The target is guanosine-3',5'-bis(diphosphate) 3'-pyrophosphohydrolase / GTP pyrophosphokinase, (p)ppGpp synthetase II.

Target sequence: MLTLAQRAKAFAIEAHKDQKYGERDYSFHLEGVVVNVVERNRDNPMLQTLVAIAWLHDVVEDTDVTVQMIEREFGLCIALGVKTLSKQEGQDYNDYMLGCCKSALAREVKICDTMFNLQQSFLNNREKGMKKYPEQLAILVAGHWKEELLFYKEEE

Starting minibinder sequence: MSEEEKELERAIKEARKFVKKYGHDTDSRKKVKYFKKFLEKYAKKFIKNNPRLLARILDLFYQVFRRA

A model of the two together, with the target as the first chain:
């Protein structure tokens, strides 16, 4: 019998099958995020749920998969986590980050995703990521000062 | 390995100094500024020498910061 995490992995790999992360299959990114989740959450009773959300976190944003499909397959808890992590077209970045910080599960997955992207940005000299991801990670770890960050980013 | 452990110890010491100085500061914008600077410093340091250390340092720093 497949675990929740194994079912989420299989679903995400199929959904992203034609997608790349740089020169690698998209599963390279997803697996890196999942490794971060496992390393940070070994003693967390929600580990399987976090891993499932991590596998699925981009399927709604990047593919034809809908939140309703995730809810049907994996239940409401995972579907809400994925929905929170899926930035909508036109959604303000600070509003998106506020949403991520308000959900314990989405926040943790977003931390792990940001850690992976930070490392990849510095490894590949991606200047935009090298500026973005340290700040994004700091916001997520602080967990509740996004509105203050809005004023900080907009100050002259 | 020995160099890797020494760099981890330095990063932990610096994280604890930042937490001691700023950990109970109610100004969240200041916390973000110093945390961002810390992350940028250690990301740059470890990418050149050992990129796998970055994930370990970030996790250790988060654990230290959370405990404050």
């Amino acid at each position: 019998m497949l675990t929740l995490a194994q079912r989420a992995k299989a679903f995400a790999i199929e959904a992203h099958k034609d997608q790349k992360y740089g020169e690698r299959d998209y599963s390279f990114h997803l697996e890196g995020v999942v490794v971060n989740v496992v390393e940070r959450n070994r003693d967390n009773p929600m580990l399987q749920t976090l891993v499932a959300i991590a596998w699925l976190h981009d399927v709604v944003e990047d593919t034809d998969v809908t939140v309703q499909m995730i809810e049907r397959e994996f239940g409401l808890c995972i579907a809400l986590g994925v929905k929170t992590l899926s930035k909508q077209e036109g959604q303000d970045y600070n509003d998106y980050m506020l949403g991520c910080c308000k959900s314990a599960l989405a926040r943790e997955v977003k931390i792990c995703d940001t850690m992976f992207n930070l490392q990849q940005s510095f490894l590949n000299n991606r200047e935009k990521g090298m500026k973005k991801y340290p700040e994004q990670l700091a916001i997520l770890v602080a967990g509740h000062w996004k509105e203050e960050l809005l004023f900080y980013k907009e100050e002259e | 390995m020995s160099e890797e452990e020494k760099e981890l110890e330095r990063a932990i010491k610096e994280a604890r100094k930042f937490v001691k100085k700023y950990g109970h500061d109610t100004d969240s914008r200041k916390k973000v500024k110093y945390f961002k600077k810390f992350l940028e410093k250690y990301a740059k340091k470890f990418i050149k020498n050992n990129p796998r250390l970055l994930a370990r340092i970030l996790d250790l720093f988060y654990q230290v910061f959370r405990r404050a």

All structures and binding outcomes here are computed predictions, with no experimental measurement behind them.

The first mutant combines R29P and V32T in binder helix 2 with L54A in helix 3. Originally, Arg29 rests on target Tyr152 and Val32 on target Trp145, while Leu54 grazes target Leu118 and Gln119. For this binder, predicted association is disfavored relative to the start, which remains the working design. No reliable complex emerges. Proline may disturb the helix, although the edits cannot be separated.

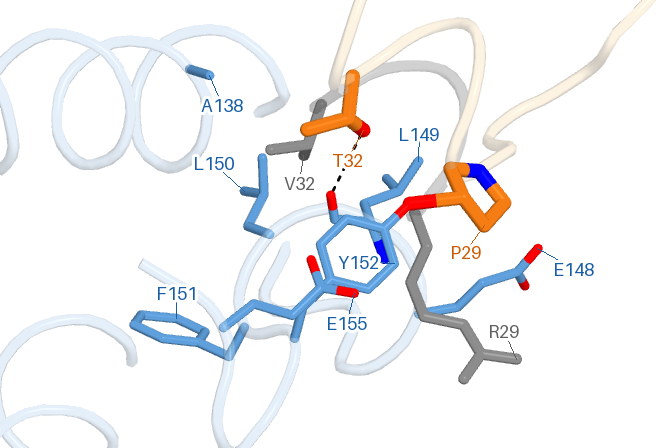
V32T and R29P near target Ala138, Leu149 and Tyr152, with old side chains gray, new ones orange and target residues blue. These views use one predicted model apiece and draw its polar contacts as dashes; the text follows the consensus of the predictions, so the two can differ.

R29K alone replaces the arginine lying against target Tyr152. If tested, it should come out level with the working design, and it is not kept. The lysine finds no steady partner, suggesting that the tyrosine contact is dispensable.

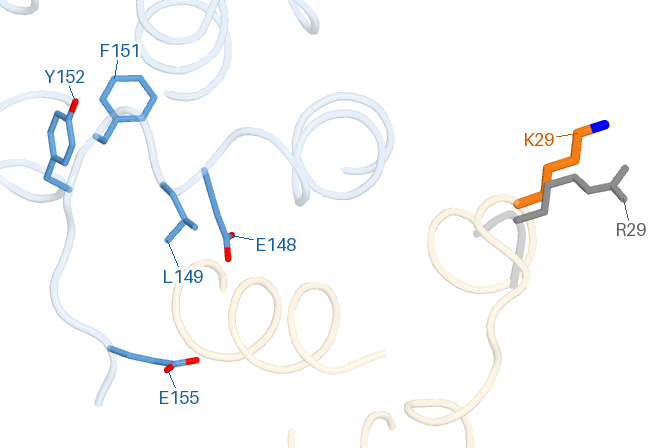
R29K near target Leu149 and Tyr152.

F35R and E40R in helix 2 accompany L58P in helix 3. Binder Phe35 touches target Ala138 and Val141, Glu40 touches target Pro134, and Leu58 touches target Met115 and Leu137. The combination appears detrimental to predicted binding and is dropped. The binder cannot be placed with confidence, plausibly because proline disrupts a helix at a nonpolar contact.

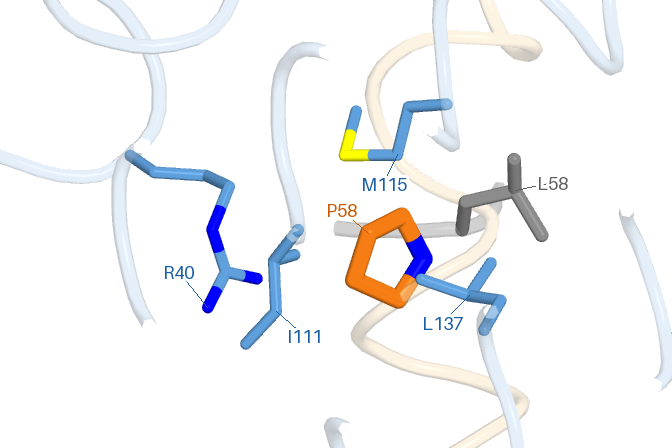
L58P near target Ile111, Met115 and Leu137.

F35W and E40W put tryptophans at the positions facing target Ala138, Val141 and Pro134, while R52N changes a helix 3 residue with no steady partner. For this mutant, modelled association is disfavored relative to the working design. Its docking is uncertain, and the large rings may crowd the interface.

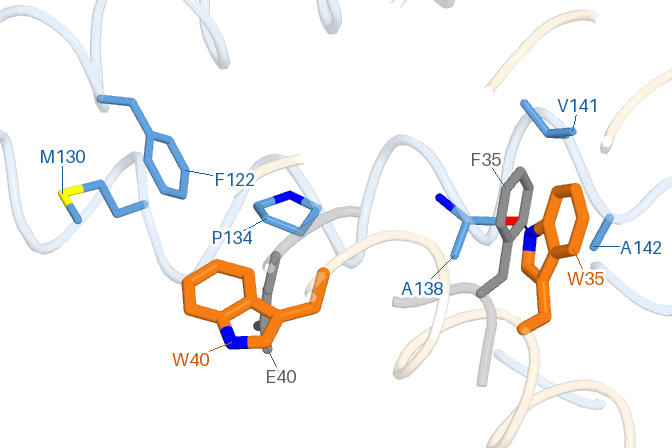
F35W and E40W near target Pro134, Ala138 and Val141.

Y62E replaces a helix 3 tyrosine that lies against target Arg40 and Val141. If tested, it is expected to come out far ahead of the working design, and it is carried forward. Binder Glu62 forms salt bridges with target Arg40 and Arg107 while still touching Val141, and binder Leu54 gains packing against target Met115. A carboxylate probably suits these positive neighbors much better than a neutral ring.

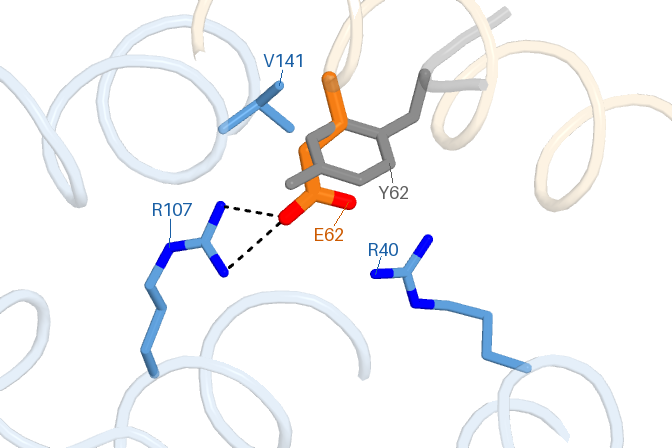
Y62E with target Arg40, Arg107 and Val141, the old binder superimposed on the new pose.

K33L, L39F and F65I come together. In binder helix 2, Lys33 has no steady partner and Leu39 touches target Pro134 and Leu137; in helix 3, Phe65 covers target Val141 and Ala142. The set appears strongly detrimental to predicted binding and is discarded. No dependable binding mode is found, perhaps because one nonpolar site is overfilled and another underfilled.

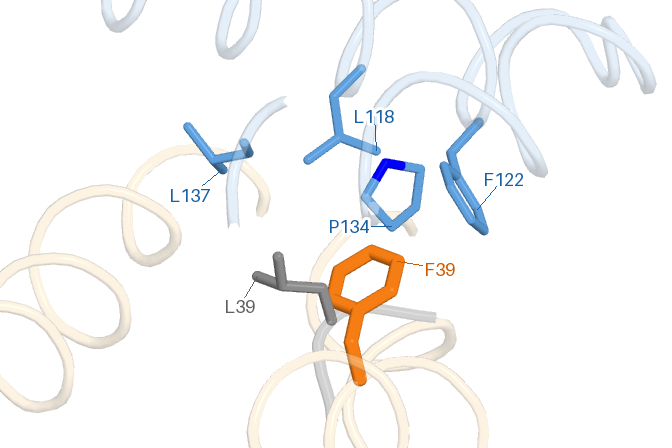
L39F near target Leu118, Pro134 and Leu137.

E40L changes only the glutamate beside target Pro134. For the binder carrying it, computed association is disfavored relative to the working design, so glutamate stays. Leucine touches the same proline, and the contacts do not explain the loss.

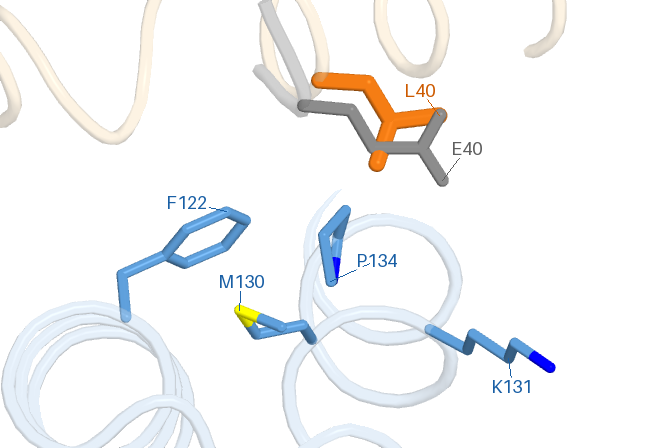
E40L near target Lys131 and Pro134.

L58Y enlarges the binder leucine seated on target Met115 and Leu137. If tested, it is predicted to fall far behind the working design. No convincing complex forms, suggesting that the site accommodates an aromatic ring poorly.

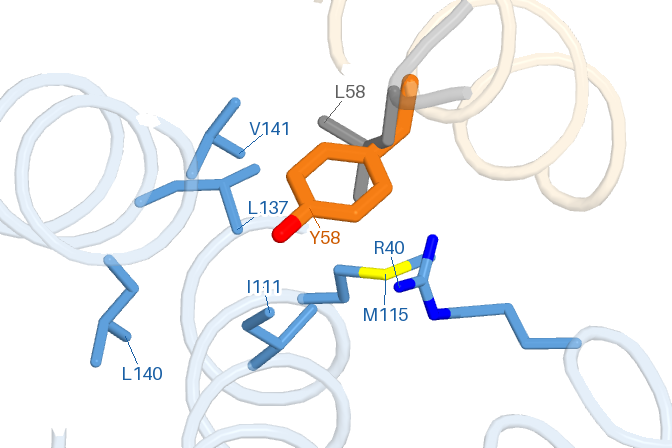
L58Y near target Met115, Leu137 and Leu140.

L58F offers the same target residues a ring without the hydroxyl. It appears strongly detrimental to modelled binding, and leucine is retained. Phenylalanine reaches target Arg40, Ile111, Met115, Leu137 and Val141, so wider contact need not mean a better fit. Both aromatic edits fare badly, which points to size or shape more than polarity.

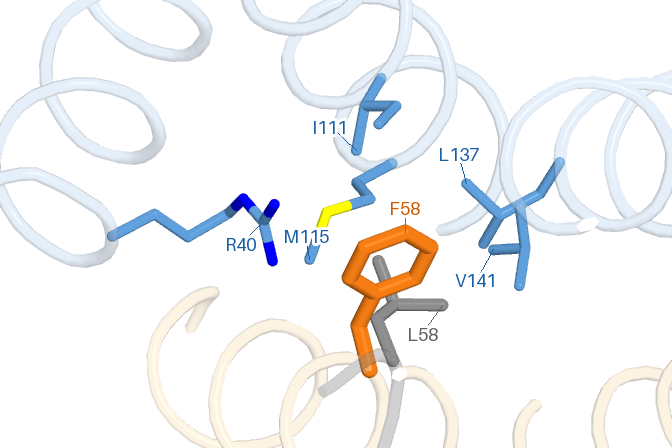
L58F among target Arg40, Ile111, Met115, Leu137 and Val141.

R66N shortens a helix 3 arginine resting on target Trp145. For this mutant, predicted association is on par with the working design, which is unchanged. Asparagine has no lasting contact, but binder Ser28 now meets that tryptophan, possibly compensating.

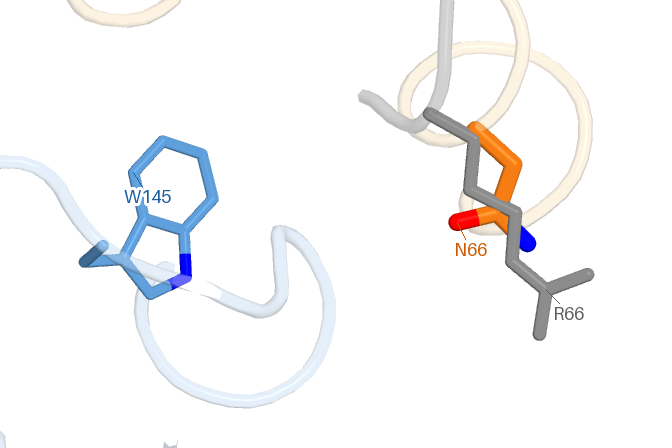
R66N near target Trp145.

F35Y, K36R and D59E span both contacting helices. Binder Phe35 touches target Ala138 and Val141, Lys36 lies along target Pro134 and Glu135, and Asp59 forms a salt bridge with target Arg40. If tested, the mutant is expected to trail the working design by a wide margin. Tyr35 keeps only target Ala138, and Arg36 adds a bridge to target Glu154, but Glu59 loses target Arg40. That lost pair may matter, since an acid needs suitable reach as well as charge, but no edit is isolated.

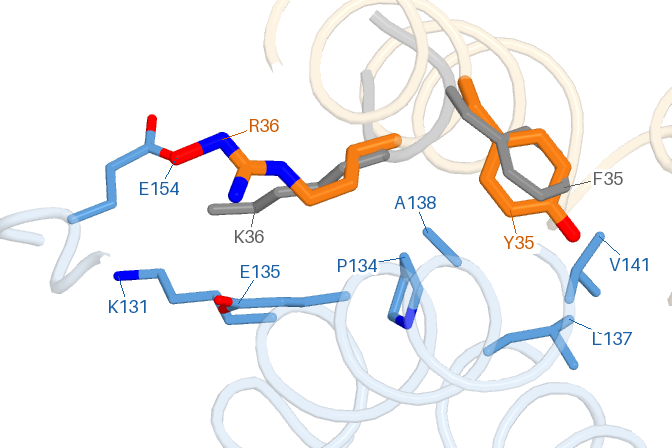
K36R and F35Y near target Glu135, Ala138 and Glu154.

V32A, K33A and K36D all fall in binder helix 2. Val32 skims target Ala138, Ala142 and Leu149, Lys33 lacks a steady contact, and Lys36 meets target Pro134 and Glu135. The trio appears highly detrimental to predicted binding and is dropped. The binder has no well-defined placement, possibly because its Asp36 repels target Glu135.

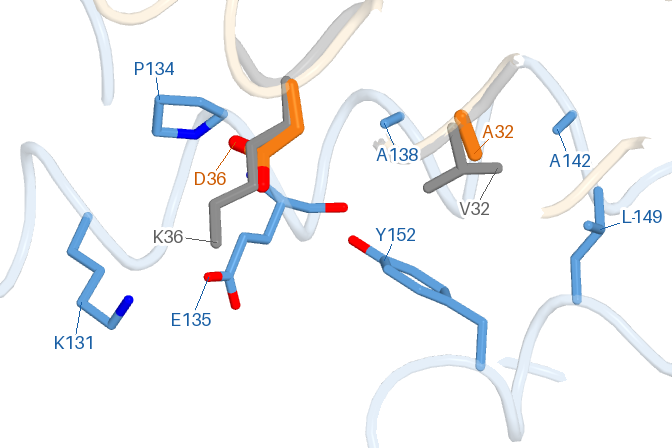
K36D and V32A near target Glu135, Ala138 and Leu149.

K33S changes just that unengaged lysine at position 33. For this binder, computed association matches the working design, and the edit is not adopted. Serine also finds no partner, consistent with a position that contributes little.

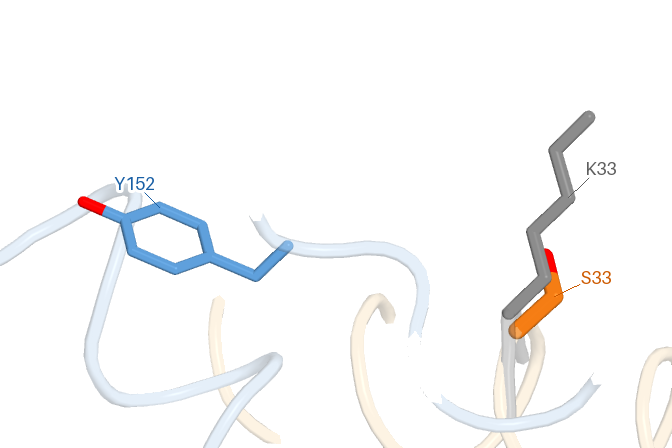
K33S near target Tyr152.

S28L in helix 2 joins I47P and P51T early in helix 3. Binder Ser28 touches target Leu149, Ile47 covers target Gln119, Phe122 and Leu123, and Pro51 brushes target Gln119. If tested, the mutant is predicted to come out ahead of the working design, and all three edits are kept. Leu28 spans target His144 and Leu149, Pro47 holds the isoleucine's contacts only lightly, and Thr51 meets target Glu39. Binder Leu39 and Leu58 gain target Ala138 and Val141, respectively. Moving the proline may reseat the helix, though the larger side chain at 28 could also contribute.

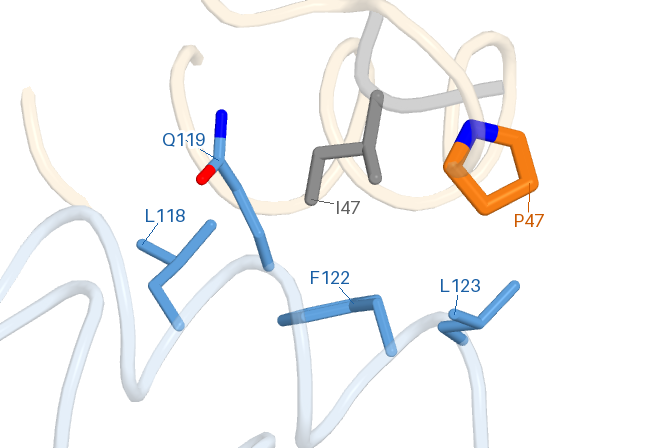
I47P near target Gln119, Phe122 and Leu123.

F35E puts an acid in place of the ring on target Ala138 and Val141. It appears inconsequential for predicted binding and is not kept. Glutamate only grazes those residues, while binder Lys36 gains a salt bridge to target Glu135 and binder Thr51 a hydrogen bond to target Asn36. These polar contacts may offset the lost packing.

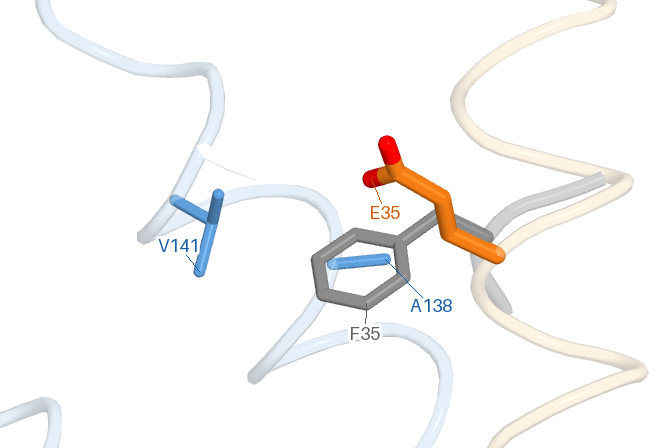
F35E near target Ala138 and Val141.

R52A trims a helix 3 arginine in marginal contact with target Glu39. For this mutant, modelled association is on par with the working design, so arginine stays. Alanine remains just within reach of the glutamate, implying that the positive charge adds little.

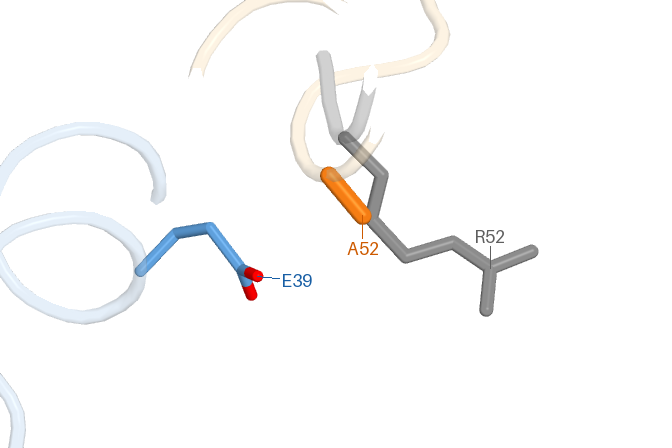
R52A near target Glu39.

R29K and A43G in helix 2, with R67K in helix 3, replace residues touching target Leu149, Phe122 and His144, respectively. If tested, the mutant is expected to finish behind the working design. Binder Lys29 keeps its contact, Gly43 nearly loses its own, and Lys67 disengages. Because R29K alone is neutral in the starting design, suspicion falls on the other edits; glycine both removes a methyl group and tends to loosen helices.

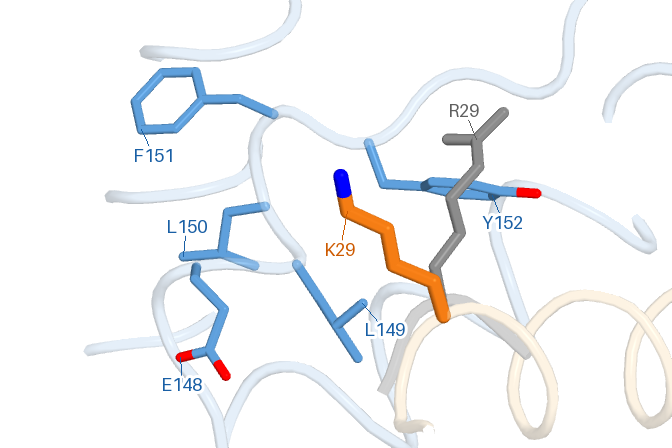
R29K near target Glu148, Leu149 and Tyr152.

N50L replaces a helix 3 asparagine that only brushes target Gln119. It appears beneficial to predicted binding and enters the working design. Leucine settles against target Leu118 and Gln119, probably extending the nonpolar interface. Among other shifts, binder Lys36 pairs with target Glu135, and binder Phe35 reaches target Leu137.

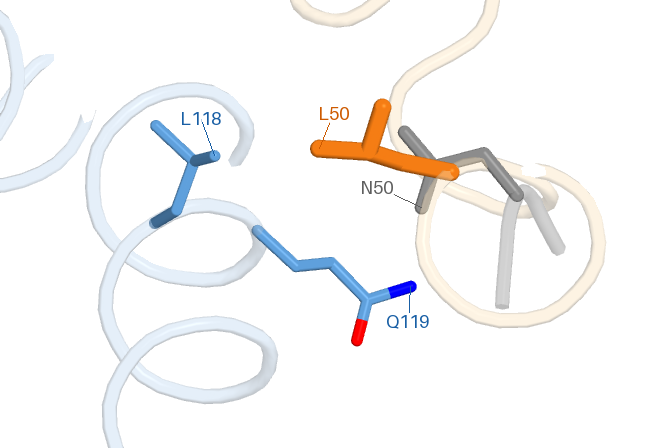
N50L beside target Leu118 and Gln119.

A43I, L50Y and A55K each add bulk. Binder Ala43 touches target Phe122, Leu50 touches target Leu118 and Gln119, and Ala55 in helix 3 skims target Glu39, Arg40 and Met115. For this mutant, predicted association is strongly disfavored relative to the working design, and it is discarded. Ile43 adds target Leu118, Tyr50 loses it, and Lys55 meets target Glu39. Binder Pro47 loses its backbone hydrogen bond to target Gln119 and its contact with target Leu123, suggesting that the combined bulk displaces this end of the helix.

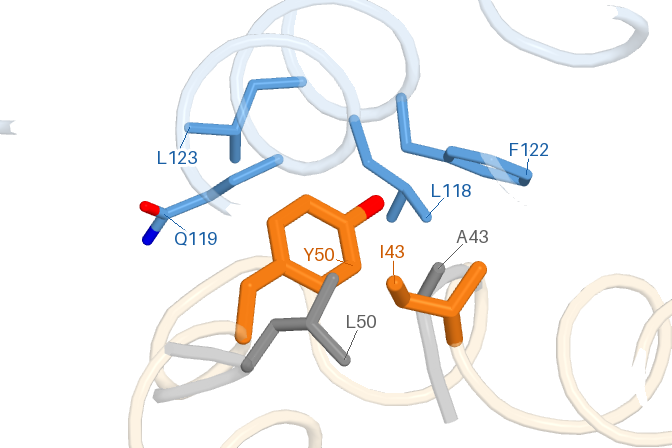
L50Y and A43I near target Leu118, Gln119 and Phe122.

The best design overall carries S28L, I47P, N50L, P51T and Y62E. Its interface is confidently modelled, and it is predicted to bind far better than the start.

Final sequence: MSEEEKELERAIKEARKFVKKYGHDTDLRKKVKYFKKFLEKYAKKFPKNLTRLLARILDLFEQVFRRA

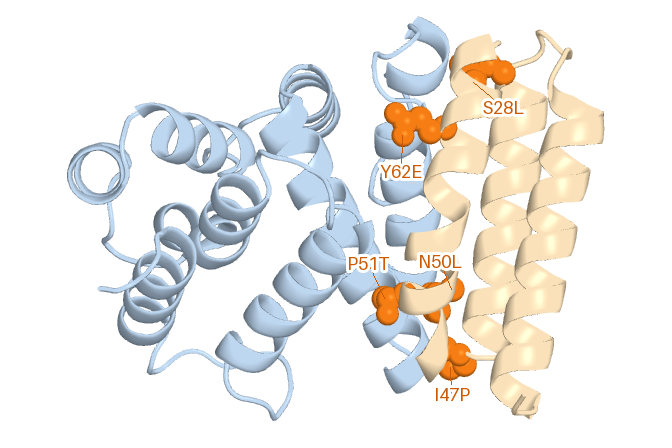
The final complex, with the target pale blue, the binder pale orange and side chains that differ from the start as orange spheres.

The predictions favor a binder that presents acids to the target's arginines: in the final model, Glu62 pairs with target Arg107 and Asp59 with target Arg40. Glutamate at 62 gives the clearest gain. Beside these, they favor moderately sized nonpolar side chains, with Leu58 on target Met115, Leu137 and Val141, and Leu50 on target Leu118.

Support for other binder positions comes only from combined edits and modelled contacts. These include Leu39 on target Pro134 and Leu137, a small Ala43 against target Phe122, Phe65 over target Val141 and Ala142, and a positive Lys36 by target Glu135. Binder Leu28, Pro47 and Thr51 are favored as a group, and the backbone at 47 and 48 hydrogen-bonds to target Gln119.

Binder positions 29, 33, 35, 52 and 66 tolerate the single edits tried. The predictions argue against aromatic rings at 58 and leucine at 40 and, less certainly, against proline at 29 or 58, an acid at 36, a longer acid at 59, and added bulk around 39, 43, 50 and 55.